# Varying a nanobody against a bacterial inorganic pyrophosphatase domain-containing protein

Our target was a bacterial inorganic pyrophosphatase domain-containing protein: MNDYNEEFWDALDELVKTSEIVVDRPKGSIHPRFPDFIYRLDYGYLRGTSSMDGAGIDVWVGSGKKTVDAIMCIVDLMKRDSEIKILIGCTEEEKMEVYKTHNETQYMKGVLIRR

Our starting binder was this 126-residue nanobody: QVQLVESGGGLVQPGGSLRLSCVASGFSVSSGPLIAVGWFRQAPGKEREGLSRISGSSSGTTSYSDSVKGRFTISRDNAKNTVYLQMNSLKPEDTAVYYCARVMLNPFSGTEVDYWGQGTQVTVSS

This is the structural model for those sequences.
């Protein structure tokens, strides 16, 4: 069956395939400005892509096979924006960690959309 | 309902000390690493400036502005849900209204104050 959901995921596959994944916040690392925050998964971006702040599209990289598994759709009331973050190689436990991370305060909310 | 109530302001001579208290209600001052309580001040004709904050993490991570580092100390009493600012070696330039505030700490969004206290006056004068 070919529908627009399948084409969306294929487009994300192509975007990730044609971009360099840069992990600049390895799992276990501490945020430079928020020392109480520890990254529970590898976090980074796709080099060669753009988001609202001019940096590359954000990615969470899990411990599994490096495939596009899900996205987070996020509303950020502090920045007054919304964005997606791509989950790559995330187990179900890791997806739930990402989901919790982006829902901890009333000023950032996200939905997890599984492939 | 979130509230922050400051107390302990007053008149003090240069070189003196004061201890400000900020009693929080409607949230825990130890609720986790993404929330902090901070002290700010505003002198007449000046912008409100951040002085110090203490996070809600179990370790209570602190930070200080350069203007008060070494003279002011922030601390937290979880049982009383209260944050303190110990102010030593006070100078006339420290004269201001001091505010307690809840500060959201978000590594993806930055920082933002979402609740302010009413303020308490500190006057450093002979």
């Amino acid at each position: 069956m070919n529908d627009y959901n399948e084409e969306f995921w294929d487009a994300l596959d192509e975007l990730v395939k044609t971009s360099e994944i840069v992990v600049d916040r390895p799992k276990g690392s501490i945020h430079p400005r928020f020392p109480d925050f520890i990254y529970r998964l590898d976090y980074g971006y796709l080099r060669g892509t753009s988001s609202m702040d001019g940096a590359g599209i954000d990615v969470w990289v899990g411990s599994g096979k490096k495939t596009v598994d899900a996205i987070m759709c996020i509303v950020d009331l502090m920045k007054r924006d919304s964005e997606i973050k791509i989950l790559i190689g995330c187990t179900e436990e890791e997806k739930m960690e990402v989901y919790k991370t982006h829902n901890e305060t009333q000023y950032m909310k996200g939905v997890l959309i599984r492939r | 309902q979130v509230q922050l109530v400051e107390s302990g302001g007053g008149l003090v001579q240069p070189g003196g000390s004061l201890r400000l208290s900020c009693v929080a209600s409607g949230f825990s001052v130890s609720s986790g690493p993404l929330i902090a309580v901070g002290w700010f001040r505003q002198a007449p004709g000046k912008e409100r400036e951040g002085l110090s904050r203490i996070s809600g993490s179990s370790s209570g991570t602190t930070s200080y502005s350069d203007s008060v580092k070494g003279r002011f100390t922030i601390s937290r009493d979880n049982a009383k849900n209260t944050v303190y600012l110990q102010m030593n070696s006070l100078k006339p330039e420290d004269t201001a209204v001091y505010y307690c505030a809840r500060v959201m700490l978000n590594p993806f969004s930055g920082t933002e104050v979402d609740y302010w206290g009413q303020g308490t006056q500190v006057t450093v004068s002979s």

Let's look at the site, numbering each chain sequentially rather than by an antibody scheme. The binder's CDR3 lay across a largely aromatic surface, with its F108 among target F37, Y39, Y43, W60, T101, H102 and M108. In CDR2, S55, S57 and T61 hydrogen-bonded to target D36, while CDR1 rested against target D36, E104 and T105.

Every structure and every shift in binding here came from computation, and none was checked by experiment. Each round began from the best design so far, which I'll call the parent sequence.

## Round 1: L105I/F108I

We begin in CDR3, where L105I/F108I made predicted affinity fall sharply. Binder L105 had leaned on target F34, and binder F108 had occupied the aromatic pocket. The variant could not be placed reliably. Isoleucine probably filled that pocket less well than a flat ring, but either mutation could have been responsible.

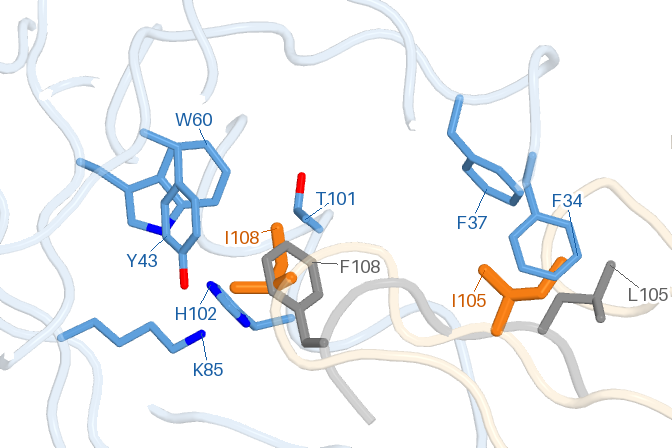
L105I/F108I, with old side chains in gray, new ones in orange, and target residues including F34, F37, Y43 and W60 in blue. Each close-up shows one of several predicted models, with close polar atoms joined by dashes; the description keeps to bonds found in a majority of the models.

## Round 2: N106Y/P107T

With N106Y/P107T, also in CDR3, the modelled interface deteriorated severely. Binder N106 had only grazed the target, whereas P107 had nestled against target H31, F34 and F37, its backbone hydrogen-bonded to H31. No dependable pose emerged. Tyrosine's bulk, the loss of proline's rigidity, or both may have disturbed the loop.

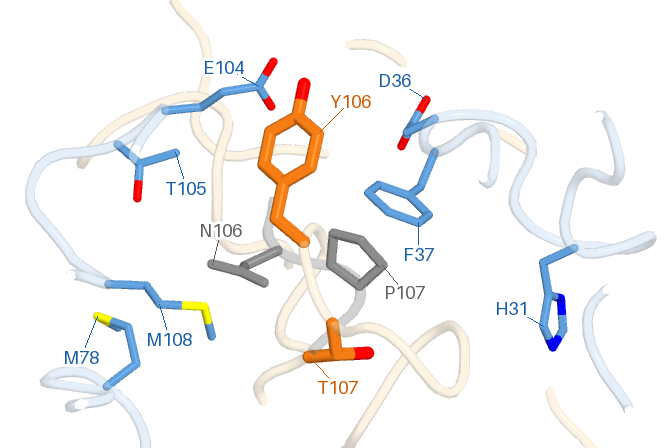
N106Y/P107T, with target residues including H31, F37, M78 and M108.

## Round 3: P107L/F108N

Predicted affinity fell with P107L/F108N. The pair removed the proline beside target H31 and put a small polar amide in place of the pocket's phenyl ring. Poorer nonpolar packing was a plausible cause, though the binder's position was too uncertain to show new contacts.

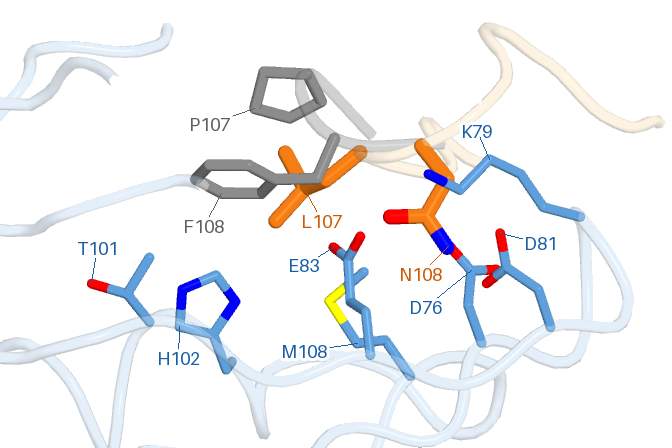
P107L/F108N laid onto the earlier design's pose, with target residues including D76, K79, T101 and H102.

## Round 4: N106V

N106V came alone, and the modelled interface deteriorated. The binder's asparagine had merely brushed target F34, M78 and M108, yet the valine variant had no convincing placement. Such light contacts hardly explained the result; perhaps branched valine suited the loop's backbone less well.

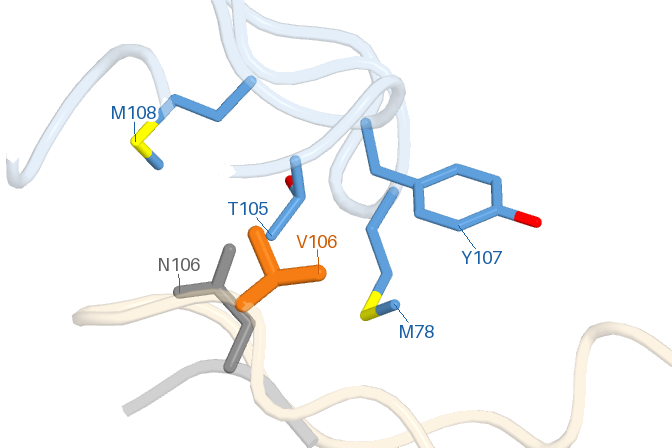
N106V beside target M78, T105, Y107 and M108.

## Round 5: G32N

Now to CDR1, where G32N made predicted affinity rise. Glycine had made no lasting contact, while asparagine hydrogen-bonded to the backbone of target E104. The amide apparently supplied an extra attachment at the edge of the site. G32N entered the parent sequence.

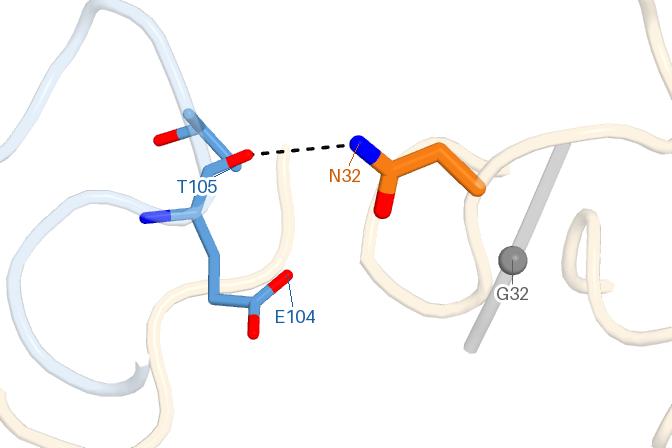
G32N beside target E104 and T105.

## Round 6: S55F

After S55F in CDR2, the modelled interface deteriorated. Serine's hydrogen bond to target D36 gave way to a ring lying against target F34 and P35. Binder P33 also lost its packing against target D36, as did binder D114 against target Y107. The new nonpolar contact seemingly could not repay those losses.

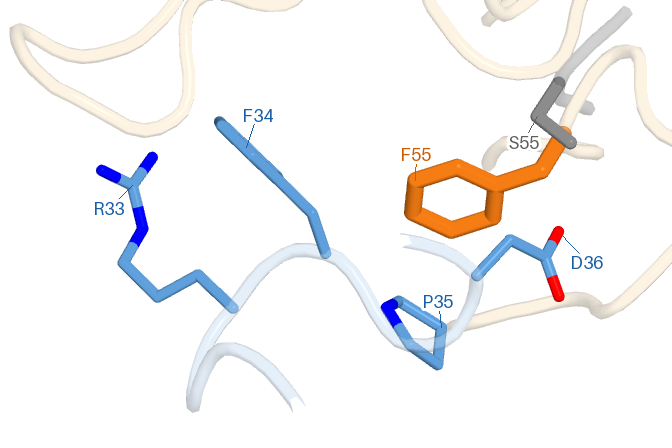
S55F with target R33, F34, P35 and D36.

## Round 7: S59P

S59P, further along CDR2, left predicted affinity essentially unchanged. Serine had only skimmed target D36, and proline found no steady partner, suggesting that this position contributed little. The mutation was not kept.

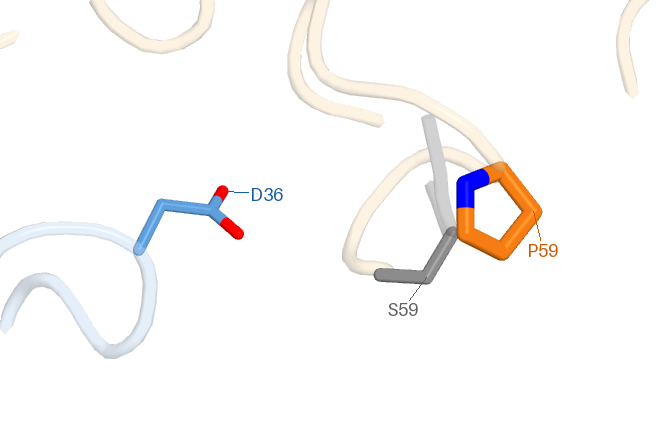
S59P near target D36.

## Round 8: P107D

Back in CDR3, predicted affinity fell with P107D. Proline's contacts with target H31, F34 and F37 disappeared, and the binder shifted. The aspartate made a backbone hydrogen bond to target Y43 but sat close to target D53, D58 and E83, all negatively charged like itself.

Packing was reshuffled elsewhere too: binder L34, for instance, moved from target E104 to F37. I would suspect both charge repulsion and the loss of proline's fit against the aromatic rings.

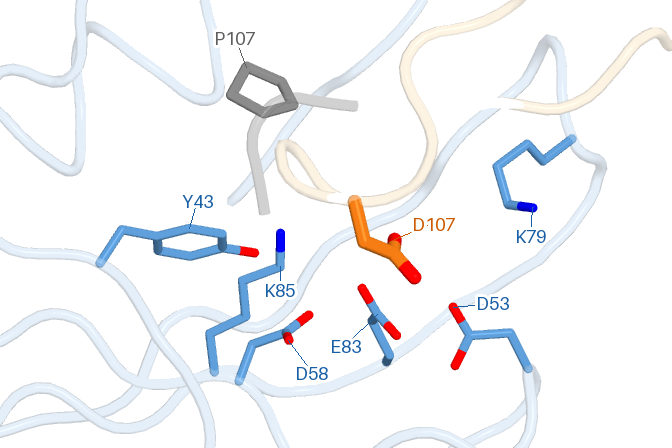
P107D, with the old binder laid onto the new pose, among target residues including Y43, D53, D58 and E83.

## Round 9: S55F/G110V

S55F/G110V paired CDR2 and CDR3 mutations, and predicted affinity fell steeply. Binder S55 had bonded to target D36, and binder G110 had lightly touched target F34 and M78; the variant gave no trustworthy pose. Since S55F alone had cost less, valine probably added damage, perhaps by crowding a tight turn.

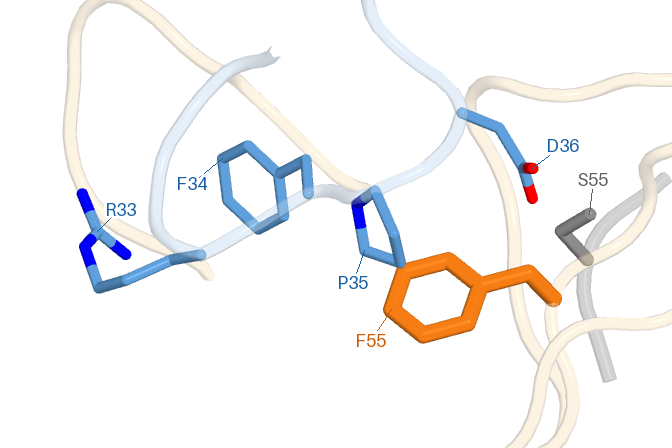
The S55F mutation of this pair, with target R33, F34, P35 and D36.

## Round 10: L34F

With L34F in CDR1, the modelled interface held about level. Leucine had rested on target E104, whereas phenylalanine lay against target F37. Meanwhile, packing was lost between binder M104 and target T105, and between binder D114 and target Y107. It looked like an even trade, and the parent sequence kept leucine.

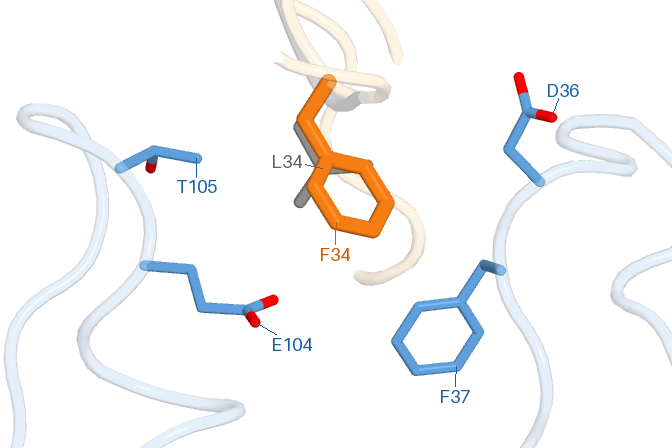
Binder L34F among target D36, F37, E104 and T105.

## Round 11: G110E

G110E in CDR3 brought a large fall in predicted affinity. Glycine had scarcely met target F34 and M78, and with glutamate the binder could not be positioned with confidence. Taken with round 9, this suggested a need for glycine's small size or backbone freedom. Notice how little contact a sensitive position can have.

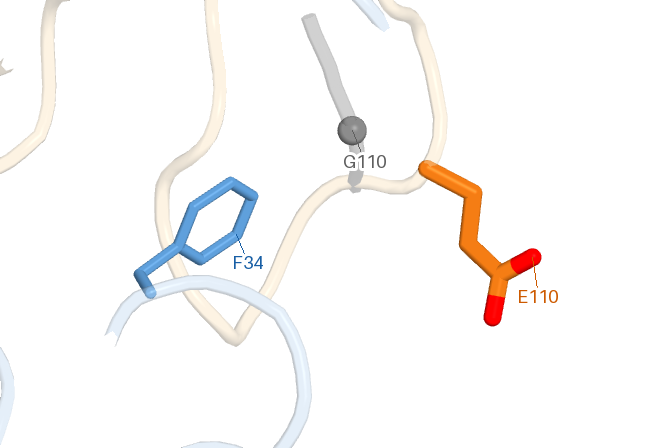
G110E beside target F34.

## Round 12: E112L

The modelled interface improved with E112L in CDR3. Glutamate had lain against target M78; leucine kept that contact and also reached target Y107. A methionine and an aromatic ring offer a mostly nonpolar surface, which likely suited leucine better than a charged side chain. E112L joined G32N in the parent sequence.

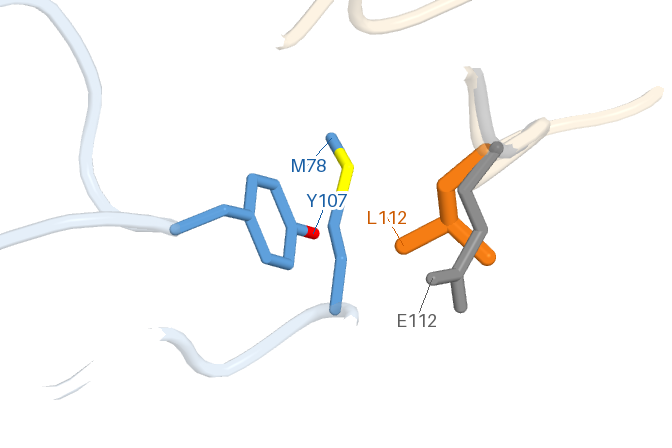
E112L with target M78 and Y107.

## Round 13: N106F

On introducing N106F in CDR3, predicted affinity fell a long way. In this parent sequence, the asparagine sat against target M78. Phenylalanine touched both M78 and target M108, and binder S109 gained contact with M78, but binder F108 lost its contact with target M108. The ring may have intruded on its neighbour's packing. Because smaller valine had also fared poorly, though, asparagine's polarity or backbone preferences probably mattered too.

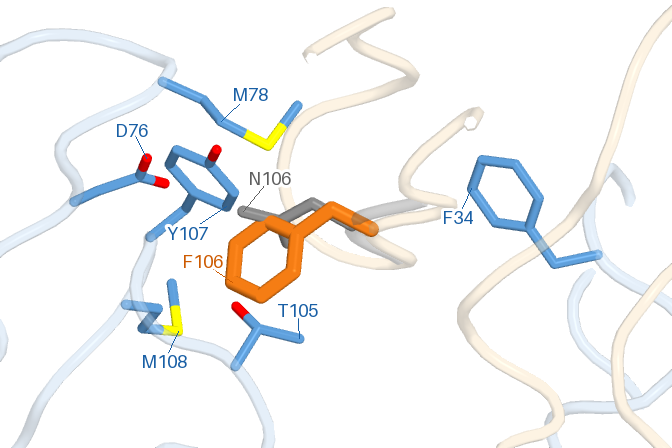
N106F among target residues including D76, M78, Y107 and M108.

## Round 14: S57N/D114T

The modelled interface deteriorated under S57N/D114T. In CDR2, asparagine preserved serine's hydrogen bond to target D36 but not its packing. In CDR3, threonine preserved aspartate's packing against target Y107 but not its hydrogen bond.

Elsewhere, binder F108 exchanged target M108 for Y39, binder S109 gained target M78, and binder P33 lost target D36. Each original side chain may have fitted its partner more completely, but their effects could not be separated.

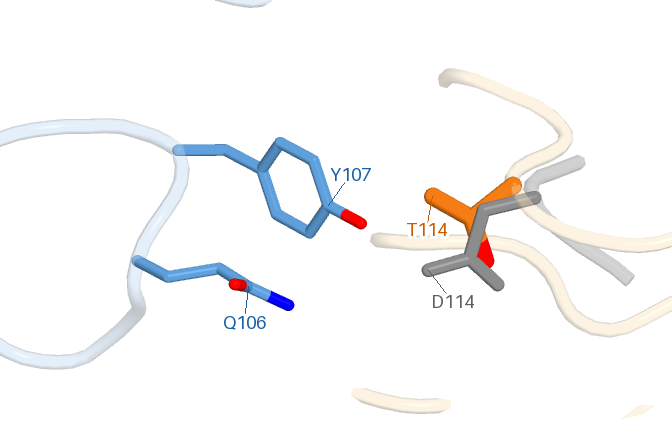
The D114T mutation of this pair, with target Q106 and Y107.

## Round 15: S109Y/T111E

Predicted affinity rose with S109Y/T111E in CDR3. Serine had hydrogen-bonded to target D76 and touched target K79; tyrosine gave up the bond and spread across target M78 and K79. Threonine had rested on target F34, whereas glutamate formed a salt bridge with target R33. Broader packing, charge pairing or both could have accounted for the gain, and both mutations were kept.

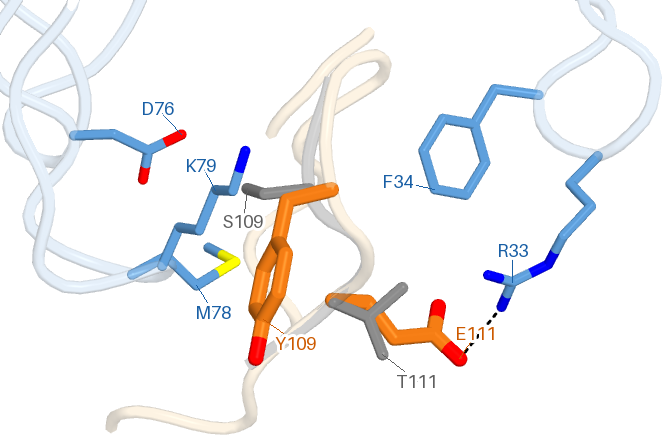
S109Y/T111E with target R33, F34, D76, M78 and K79.

## G32N/S109Y/T111E/E112L together

That brings us to the best design of the series, G32N/S109Y/T111E/E112L. Its interface was modelled with confidence, and its predicted affinity stood far above that of the start.

Here is its sequence: QVQLVESGGGLVQPGGSLRLSCVASGFSVSSNPLIAVGWFRQAPGKEREGLSRISGSSSGTTSYSDSVKGRFTISRDNAKNTVYLQMNSLKPEDTAVYYCARVMLNPFYGELVDYWGQGTQVTVSS

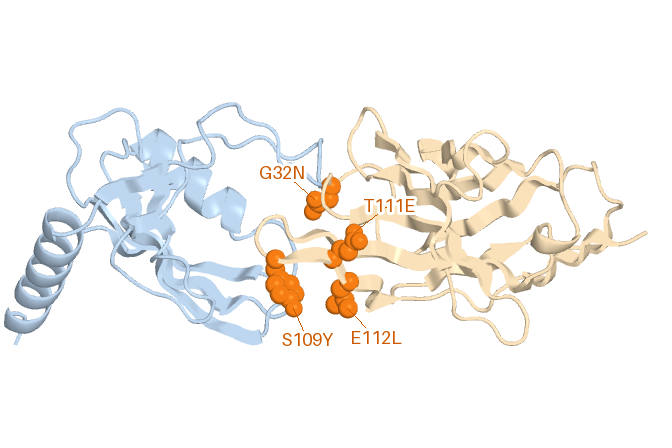
The whole final complex, with the target in pale blue, the binder in pale orange, and side chains that differ from the start as orange spheres.

## What this target wanted from a binder

So what should you take away? The predictions favored a CDR3 with P107 against target H31, F34 and F37, and F108 in the aromatic pocket, although F108 was never changed alone. They also favored keeping binder G110 and N106, the latter hydrogen-bonded to target D76 in the final model. Around that core, the best model retained small hydroxyl side chains at binder 55, 57 and 61 for target D36, and aspartate at binder 114 for target Y107.

Predicted gains came from matching the neighbouring chemistry: an amide at binder 32 for the backbone of target E104, leucine at binder 112 for target M78 and Y107, and, as a pair, tyrosine at binder 109 over target M78 and K79 with glutamate at binder 111 facing target R33.

Binder positions 34 and 59 each tolerated the one substitution tried, without benefit. The predictions argued against hydrophobic or aromatic replacements at binder 106, an acid at 107, a bulky ring at 55, and added bulk at 110.